Scientist: The target is a nucleotide modification associated domain-containing protein from Bacteroidota: MADKNHDYGEAWRSMSQESFVDLILMKLQRIRQILTNEGKTLISEGIDANYFDIINYAVFALILYPDKA

The starting antibody Fv is: VH: QVQLVESGGGLIQPGGSLRLSCAASGFTLSSYFMSWVRQAPGKGLEWVSVIYPSGSTNYADSVKGRFTISRDNSKNTLYLQMNSLRAEDTAVYYCARLDSDINTFAYWGQGTLVTVSS VL: QSALTQPPSASGSPGQSVTISCTGTSSDVGRRGIVSWYQQHPGKAPKLMIYEVIRRPSGVPDRFSGSKSGNTASLTVSGLQAEDEADYYCSSDPGPPPFAVFGGGTKLTVL

Here is the predicted structure of the unmutated complex.
Amino acid sequence: MADKNHDYGEAWRSMSQESFVDLILMKLQRIRQILTNEGKTLISEGIDANYFDIINYAVFALILYPDKA
Amino acid sequence: QVQLVESGGGLIQPGGSLRLSCAASGFTLSSYFMSWVRQAPGKGLEWVSVIYPSGSTNYADSVKGRFTISRDNSKNTLYLQMNSLRAEDTAVYYCARLDSDINTFAYWGQGTLVTVSS
Amino acid sequence: QSALTQPPSASGSPGQSVTISCTGTSSDVGRRGIVSWYQQHPGKAPKLMIYEVIRRPSGVPDRFSGSKSGNTASLTVSGLQAEDEADYYCSSDPGPPPFAVFGGGTKLTVL
Repeated sequence: MADKNHDYGEAWRSMSQESFVDLILMKLQRIRQILTNEGKTLISEGIDANYFDIINYAVFALILYPDKA
Repeated sequence: QVQLVESGGGLIQPGGSLRLSCAASGFTLSSYFMSWVRQAPGKGLEWVSVIYPSGSTNYADSVKGRFTISRDNSKNTLYLQMNSLRAEDTAVYYCARLDSDINTFAYWGQGTLVTVSS
Repeated sequence: QSALTQPPSASGSPGQSVTISCTGTSSDVGRRGIVSWYQQHPGKAPKLMIYEVIRRPSGVPDRFSGSKSGNTASLTVSGLQAEDEADYYCSSDPGPPPFAVFGGGTKLTVL
């Protein structure tokens, strides 16, 4: 609600569910690498940006592939 | 020792077809996002296509419907099938691996030149 | 064509510093922390110099540094040397798809 701007445009609307899963896995692997290599990150936006992407990819997947009633 | 070697480039007439190959060694190709990136002579880099670990694909608008990215996991080889070729497809084509530990393309092949000329 | 704007050329004398800009939007550069810089010598494949705005791969000299402010990422090359003469491309992942968007490139000349 508060942040209505989409950083991703509209091209995600044609993507498969597996594509979002692969993207989320990639972001998780990056976060783990940052935490392992640094003990502390040089840029918190780097970690925050990866978490933000995971949230948005999960939202996109739920918009496109909702559970049936 | 990650290595990517492109091949299959050459001279083709407009409307023709060509298949590029990228032989990968030192890693399992199907575990990575793999991309084709092209560079027209004297111009910059342009992303063309990606294949996901799951086998899902995406394409730049300029090549949708004409180009198909694929892989043969038993040969550890990436392909780009290019149909209905146009003069503007003339470029050096690179294959590149996305490394999830750095979120970008650290490994590139040497490139293969495709020339589309009437 | 290119979603990221770079100056077409930059120059400096040996020993000086040069900064190359890469301007995008909040959706590709501003909020995303995935900006990379590539160096390309004539006839060669691109070489990764900077990833995630500020990080250097092993083997890249520390005279190459990156930064970001607002919607503009910057590559700074300090202590210019003759071998730094090359084309430089920024890239960003604007989210799905495409996986990478490149700037138009900057030809760096060492005078």

Where does it sit?

Colleague: On a mostly helical surface, with hydrophobic Leu23 and Met26 among charged Asp22, Arg30 and Asp53. H: and L: mark the antibody's heavy and light chains, unprefixed residues are the target's, and numbering is sequential along each chain. Every structure and outcome here comes from a computer model, not a measurement.

Scientist: H:Ser100 lies against Met26 and hydrogen-bonds to Gln29. What's the predicted effect of H:Ser100 to Arg?

Colleague: Neutral. Arginine only grazes Met26 and Arg30, so the lost bond seems dispensable. The start remains the baseline, our best design so far.

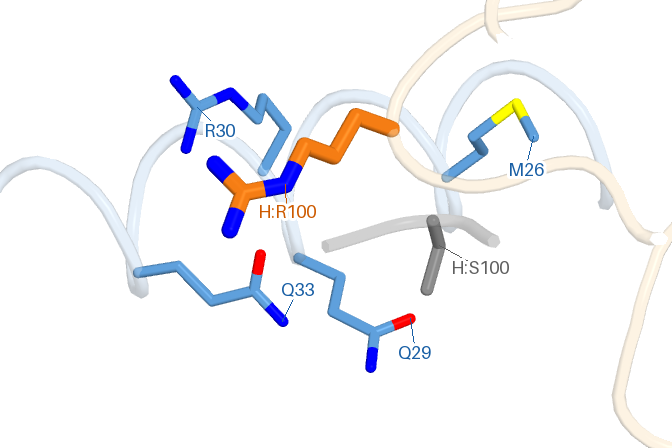
H:Ser100 to Arg by Met26, Gln29, Arg30 and Gln33, with the old side chain gray, the new orange and target residues blue. Only one of the repeated predictions is pictured each time, with dashes for its possible hydrogen bonds; a bond that most other predictions lack is treated as absent in the text.

Scientist: H:Pro53 touches Asp22, L:Arg31 salt-bridges Asp7, and L:Pro97 meets Ala11 and Met15. Do H:Pro53 to Trp, L:Arg31 to Tyr and L:Pro97 to Asp together damage the interface?

Colleague: No, predicted binding holds, and the baseline stays. Tryptophan reaches Leu25, Met26 and Gln29, while the Asp7 bridge and that Met15 contact disappear. Gains and losses may cancel.

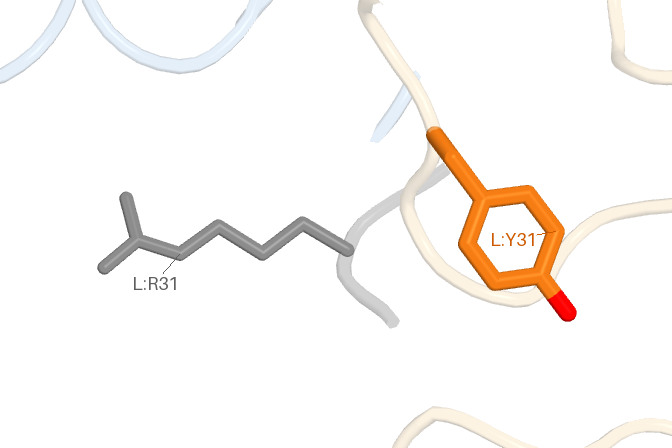
L:Arg31 to Tyr, the old binder overlaid on the new pose, with no target residue near enough to draw.

Scientist: H:Asp101 touches Gln33, and its backbone bonds to Arg30. Is the H:Asp101 to Thr variant tighter or looser?

Colleague: Neither; predicted affinity is about the same. Threonine keeps both contacts, probably because a backbone bond needs no particular side chain.

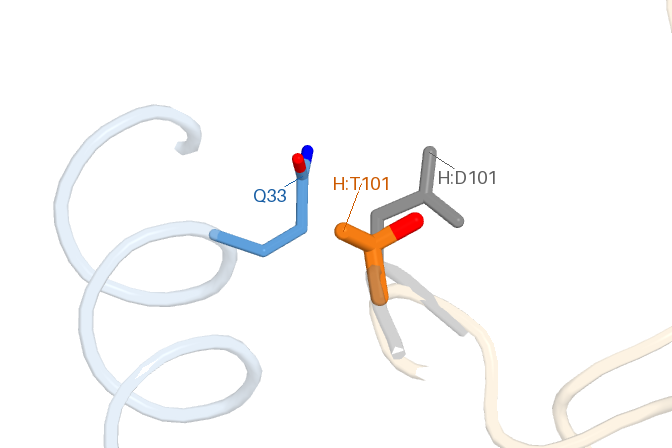
H:Asp101 to Thr beside Gln33.

Scientist: L:Arg32 bonds to Tyr8 and salt-bridges Asp53, while L:Glu52 pairs with Arg30. How do L:Arg32 to Pro and L:Glu52 to Gln, with H:Ser100 to Tyr by Met26 and Gln29, alter the interaction?

Colleague: It is diminished in the model, which finds no reliable pose. Removing both charged partners is a plausible cause, though tyrosine could contribute.

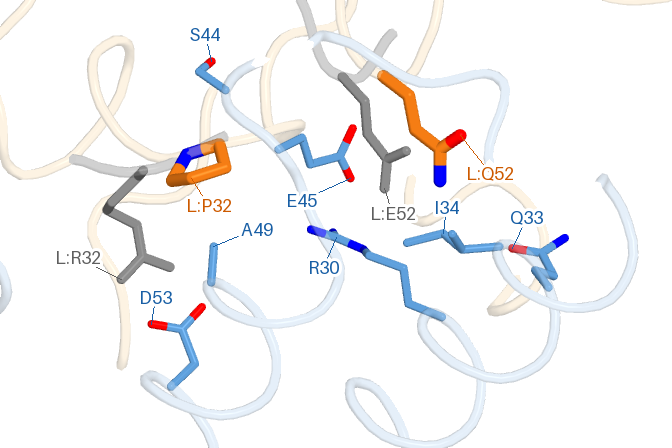
L:Arg32 to Pro and L:Glu52 to Gln, with target residues including Arg30, Ala49 and Asp53.

Scientist: Take H:Pro53 to Asn by Asp22, H:Ser100 to Val by Met26 and Gln29, and L:Ile34 to His, where isoleucine skims Lys27 and Asp53. Does that improve or spoil binding?

Colleague: It tends to spoil predicted binding. With no trustworthy pose, I can't single out a cause.

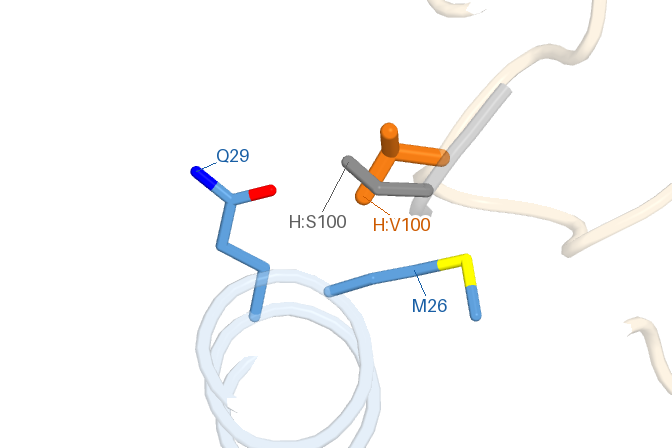
H:Ser100 to Val near Met26 and Gln29.

Scientist: H:Tyr52 rests on Ser19 and Leu23, and H:Asn103 on Arg30. What's the effect of H:Tyr52 to Phe with H:Asn103 to Thr?

Colleague: Strongly negative, by prediction, leaving the pose uncertain. Both swaps look mild, but the tyrosine hydroxyl or the asparagine amide may matter more than those contacts suggest.

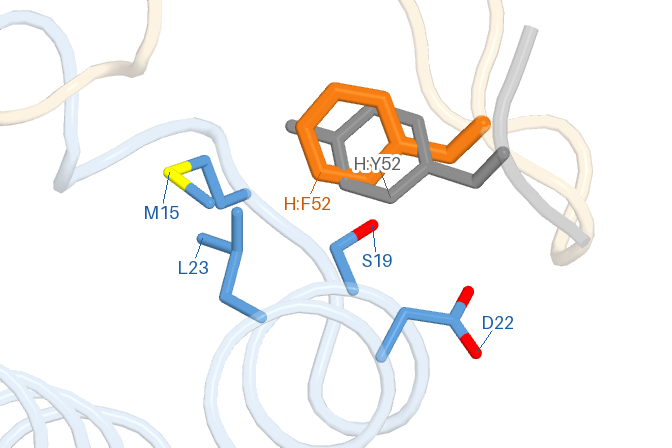
H:Tyr52 to Phe among Met15, Ser19, Asp22 and Leu23.

Scientist: H:Ser54 touches Glu18 and bonds to Asp22; H:Ser56 bonds to Ser16 and Ser19. Do H:Ser54 to Thr and H:Ser56 to Asp hurt?

Colleague: No, binding is expected to hold, without displacing the baseline. The pose shifts: threonine bonds to Ser19 instead of Asp22, and aspartate keeps both serine partners and meets Met15. One polar network apparently replaces another.

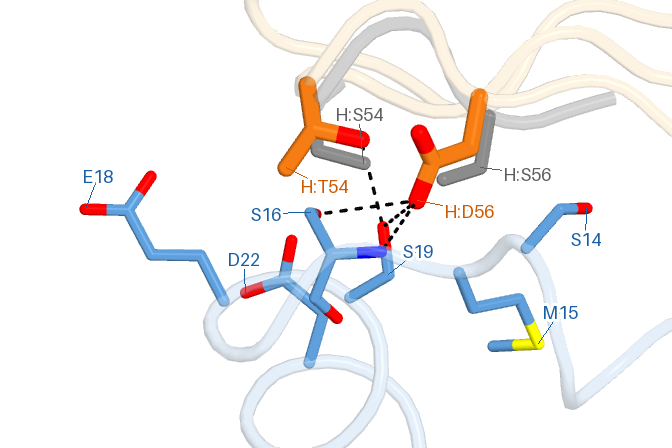
H:Ser54 to Thr and H:Ser56 to Asp near Ser16, Ser19 and Asp22, the old binder overlaid on the new pose.

Scientist: Now pair H:Ser54 to Thr, by Glu18 and Asp22, with H:Ser100 to Ala, by Met26 and Gln29, and H:Ile102 to Leu, at the fringe of Arg30. Tighter or looser?

Colleague: Looser, the model predicts, with no dependable pose. Threonine was tolerated alongside H:Asp56, so either it needs that neighbor or the other swaps are costly.

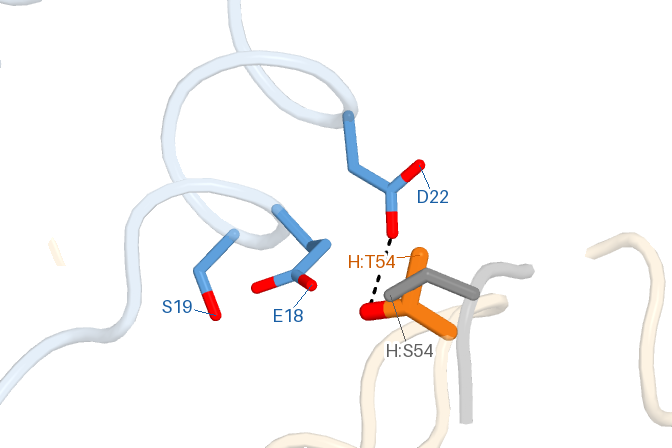
H:Ser54 to Thr beside Glu18, Ser19 and Asp22.

Scientist: How do H:Tyr52 to Ile, over Ser19 and Leu23, and H:Ser54 to Arg, at the Asp22 bonds, alter things?

Colleague: The predicted interaction weakens, and no clear pose emerges. Isoleucine may cover less surface, or arginine may crowd a spot where serine fits.

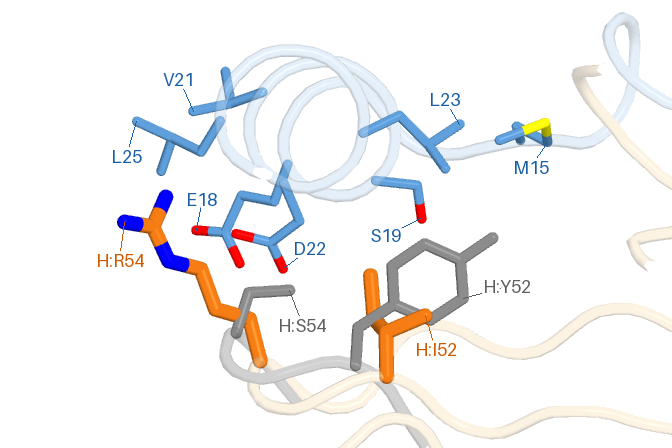
H:Tyr52 to Ile and H:Ser54 to Arg near Glu18, Ser19, Asp22 and Leu23.

Scientist: H:Pro53 touches only Asp22. Does H:Pro53 to Tyr alone improve or spoil binding?

Colleague: It improves predicted binding and becomes the baseline. Tyrosine lies across Asp22, Leu25 and Met26, bonding to Gln29 and, through its backbone, to Asp22. The ring probably fills unused surface. Tryptophan covered similar ground without the Gln29 bond, and its companion swaps may have masked a benefit.

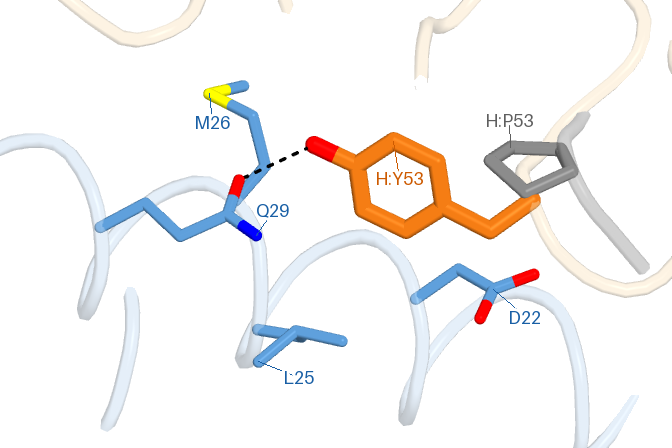
H:Pro53 to Tyr with Asp22, Leu25, Met26 and Gln29.

Scientist: On that baseline, what's the effect of H:Ser100 to Arg, L:Arg31 to Tyr and L:Pro97 to Asp? The originals contact Met26 and Gln29, Asp7, and Ala11 and Met15, respectively.

Colleague: Negative, as modelled. Arginine hardly reaches the target, the new tyrosine trades the Asp7 bridge for Phe52, and aspartate keeps only Ala11. H:Tyr53 also loses Met26. Swaps tolerated earlier may add up to a loss here.

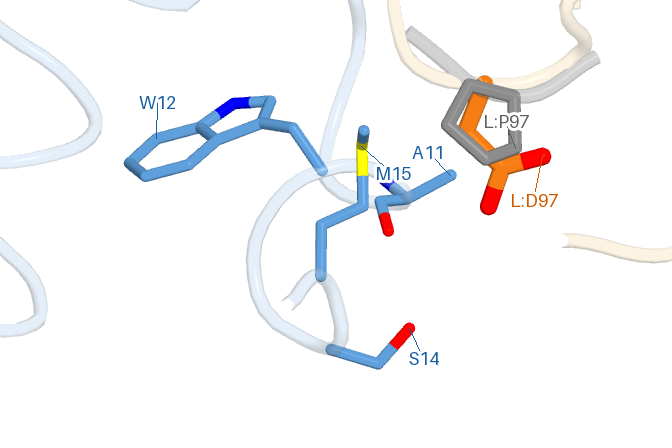
L:Pro97 to Asp near Ala11, Trp12, Ser14 and Met15.

Scientist: L:Pro97 meets Ala11 and Met15, and L:Pro98 just brushes Ala11. Do L:Pro97 to Phe and L:Pro98 to Lys damage the interface?

Colleague: No, predicted binding benefits, and both enter the baseline. The pose shifts, and phenylalanine nestles among Tyr8, Ala11, Trp12, Met15, Leu23, Tyr57 and Phe60. Lysine lies on Met26, though near the like charge of Lys27, and L:Arg31 loses its Asp7 bridge. Filling that hydrophobic pocket is a likely reason, but neither swap is tested alone.

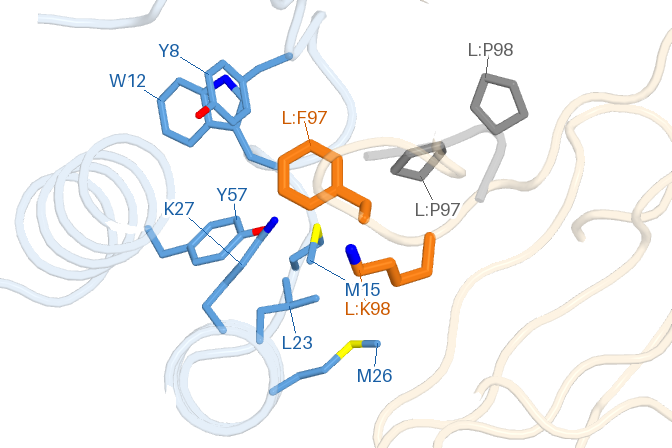
L:Pro97 to Phe and L:Pro98 to Lys near Trp12, Met26, Lys27 and Tyr57, the old binder overlaid on the new pose.

Scientist: H:Ser100 still touches Met26 and bonds to Gln29. Is H:Ser100 to Asp tighter or looser?

Colleague: Looser, by prediction. Aspartate keeps Met26 but drops the bond. Arginine dropped it harmlessly earlier, so the cost may instead come from holding a short, negatively charged side chain against methionine.

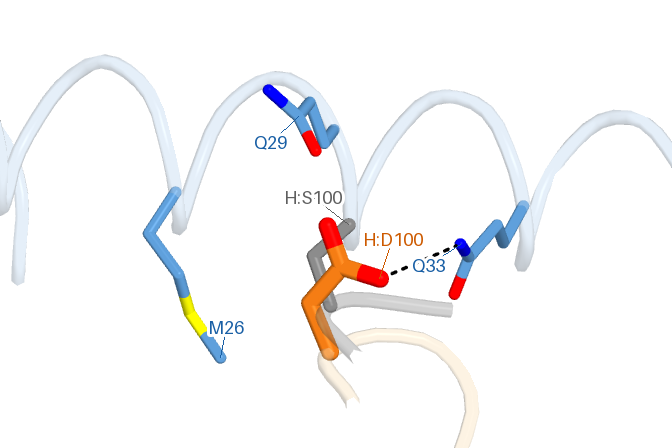
H:Ser100 to Asp by Met26, Gln29 and Gln33.

Scientist: H:Tyr53 spans Asp22, Leu25, Met26 and Gln29, while H:Phe105 has no consistent target contact. What do H:Tyr53 to Gly and H:Phe105 to Leu do to the interaction?

Colleague: They diminish it sharply in the model, with no credible pose. Glycine removes the ring and probably loosens the loop; leucine might disturb the antibody's own packing.

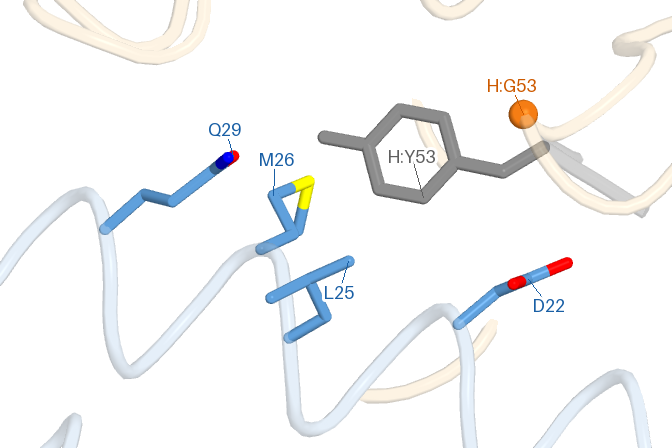
H:Tyr53 to Gly beside Asp22, Leu25, Met26 and Gln29.

Scientist: H:Asn58 grazes Met15, H:Thr104 has no lasting contact, and L:Gly95 skims His6. Do H:Asn58 to Phe, H:Thr104 to Glu and L:Gly95 to Asn improve or spoil binding?

Colleague: They improve predicted binding, and all join the baseline. In a shifted pose, H:Phe58 and H:Tyr52 both rest on Met15, L:Asn95 meets Tyr8, and L:Lys98 escapes Lys27. Glutamate makes no steady contact. Aromatic rings suit methionine, which may help, but the credit can't be divided.

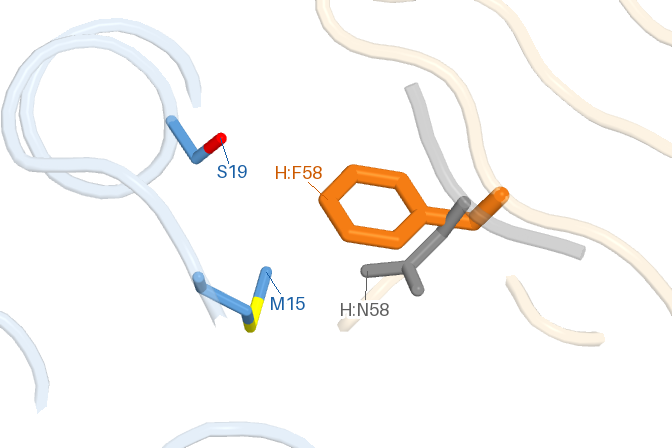
H:Asn58 to Phe near Met15 and Ser19.

Scientist: What's the effect of H:Tyr53 to Gly, at that stretch from Asp22 to Gln29, with L:Pro94 to Gln, where proline scarcely reaches Asp7?

Colleague: Strongly negative in the prediction, with the pose unresolved. Glycine features in both this drop and the earlier one, which points toward the missing tyrosine without isolating it.

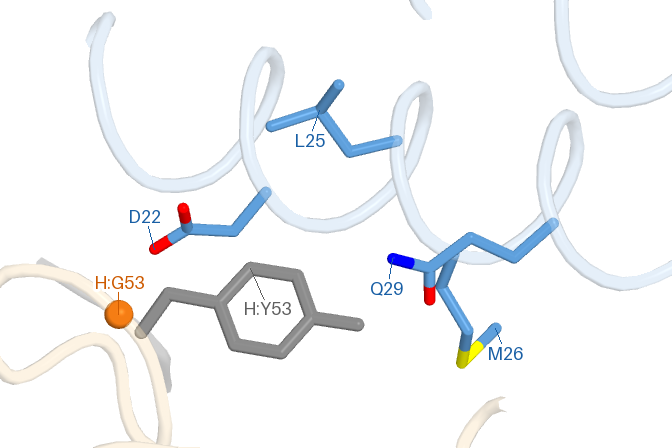
H:Tyr53 to Gly with Asp22, Leu25, Met26 and Gln29.

Scientist: H:Tyr52 covers Met15, Ser19, Asp22 and Leu23; H:Tyr53 bonds to Gln29; L:Arg32 touches Asn5, bonds to Ala49's backbone and salt-bridges Asp53. Do H:Tyr52 to Arg, H:Tyr53 to Phe and L:Arg32 to Glu damage the interface?

Colleague: Yes, predicted binding suffers badly, and no convincing pose remains. Glutamate could repel Asp53, phenylalanine lacks the bonding hydroxyl, and arginine brings charge to a partly hydrophobic patch. Any could contribute.

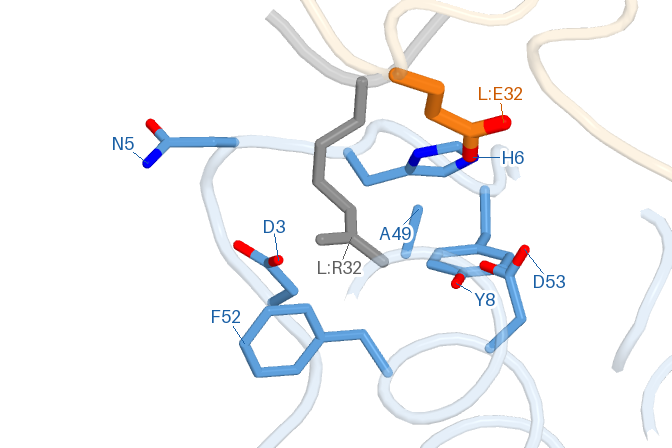
L:Arg32 to Glu near Asn5, Ala49 and Asp53, the variant overlaid on the earlier design's pose.

Scientist: Which design comes out best overall?

Colleague: The one carrying H:Tyr53, H:Phe58, H:Glu104, L:Asn95, L:Phe97 and L:Lys98. It is predicted to bind far better than the start, though confidence in its interface is moderate.

Its sequence is: VH: QVQLVESGGGLIQPGGSLRLSCAASGFTLSSYFMSWVRQAPGKGLEWVSVIYYSGSTFYADSVKGRFTISRDNSKNTLYLQMNSLRAEDTAVYYCARLDSDINEFAYWGQGTLVTVSS VL: QSALTQPPSASGSPGQSVTISCTGTSSDVGRRGIVSWYQQHPGKAPKLMIYEVIRRPSGVPDRFSGSKSGNTASLTVSGLQAEDEADYYCSSDPNPFKFAVFGGGTKLTVL

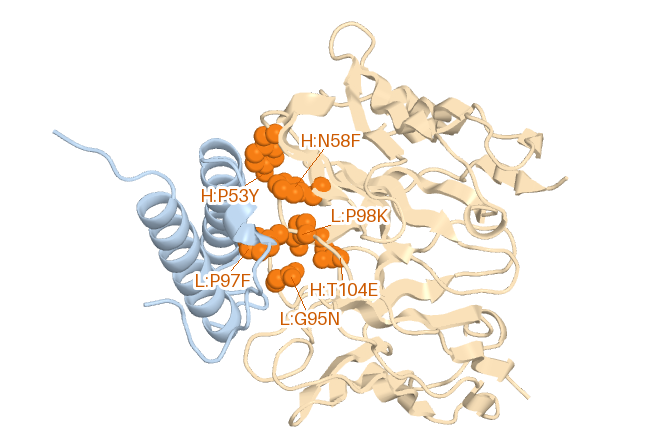
The final complex, target pale blue and binder pale orange, with side chains that differ from the start as orange spheres.

Scientist: So what does this target want from a binder?

Colleague: The predictions favor aromatic rings on its hydrophobic surfaces. The clearest case is H:Tyr53, covering Leu25 and Met26 while bonding to Gln29. L:Phe97 by Trp12 and Tyr57, and H:Phe58 on Met15, fit the pattern, though each arrives with other swaps. H:Phe33 and H:Tyr52 cover Leu23.

Around those rings, the models favor small polar residues at H:54 and H:56 for Asp22, Ser16 and Ser19, serine at H:100, and complementary charges, with L:Arg32 facing Asp53 and L:Glu52 facing Arg30. H:101 accepts threonine, and the Asp7 bridge appears expendable. They argue against aspartate at H:100 and, on evidence from combined swaps only, against glycine at H:53, replacing H:Tyr52 or giving up the charge of L:Arg32.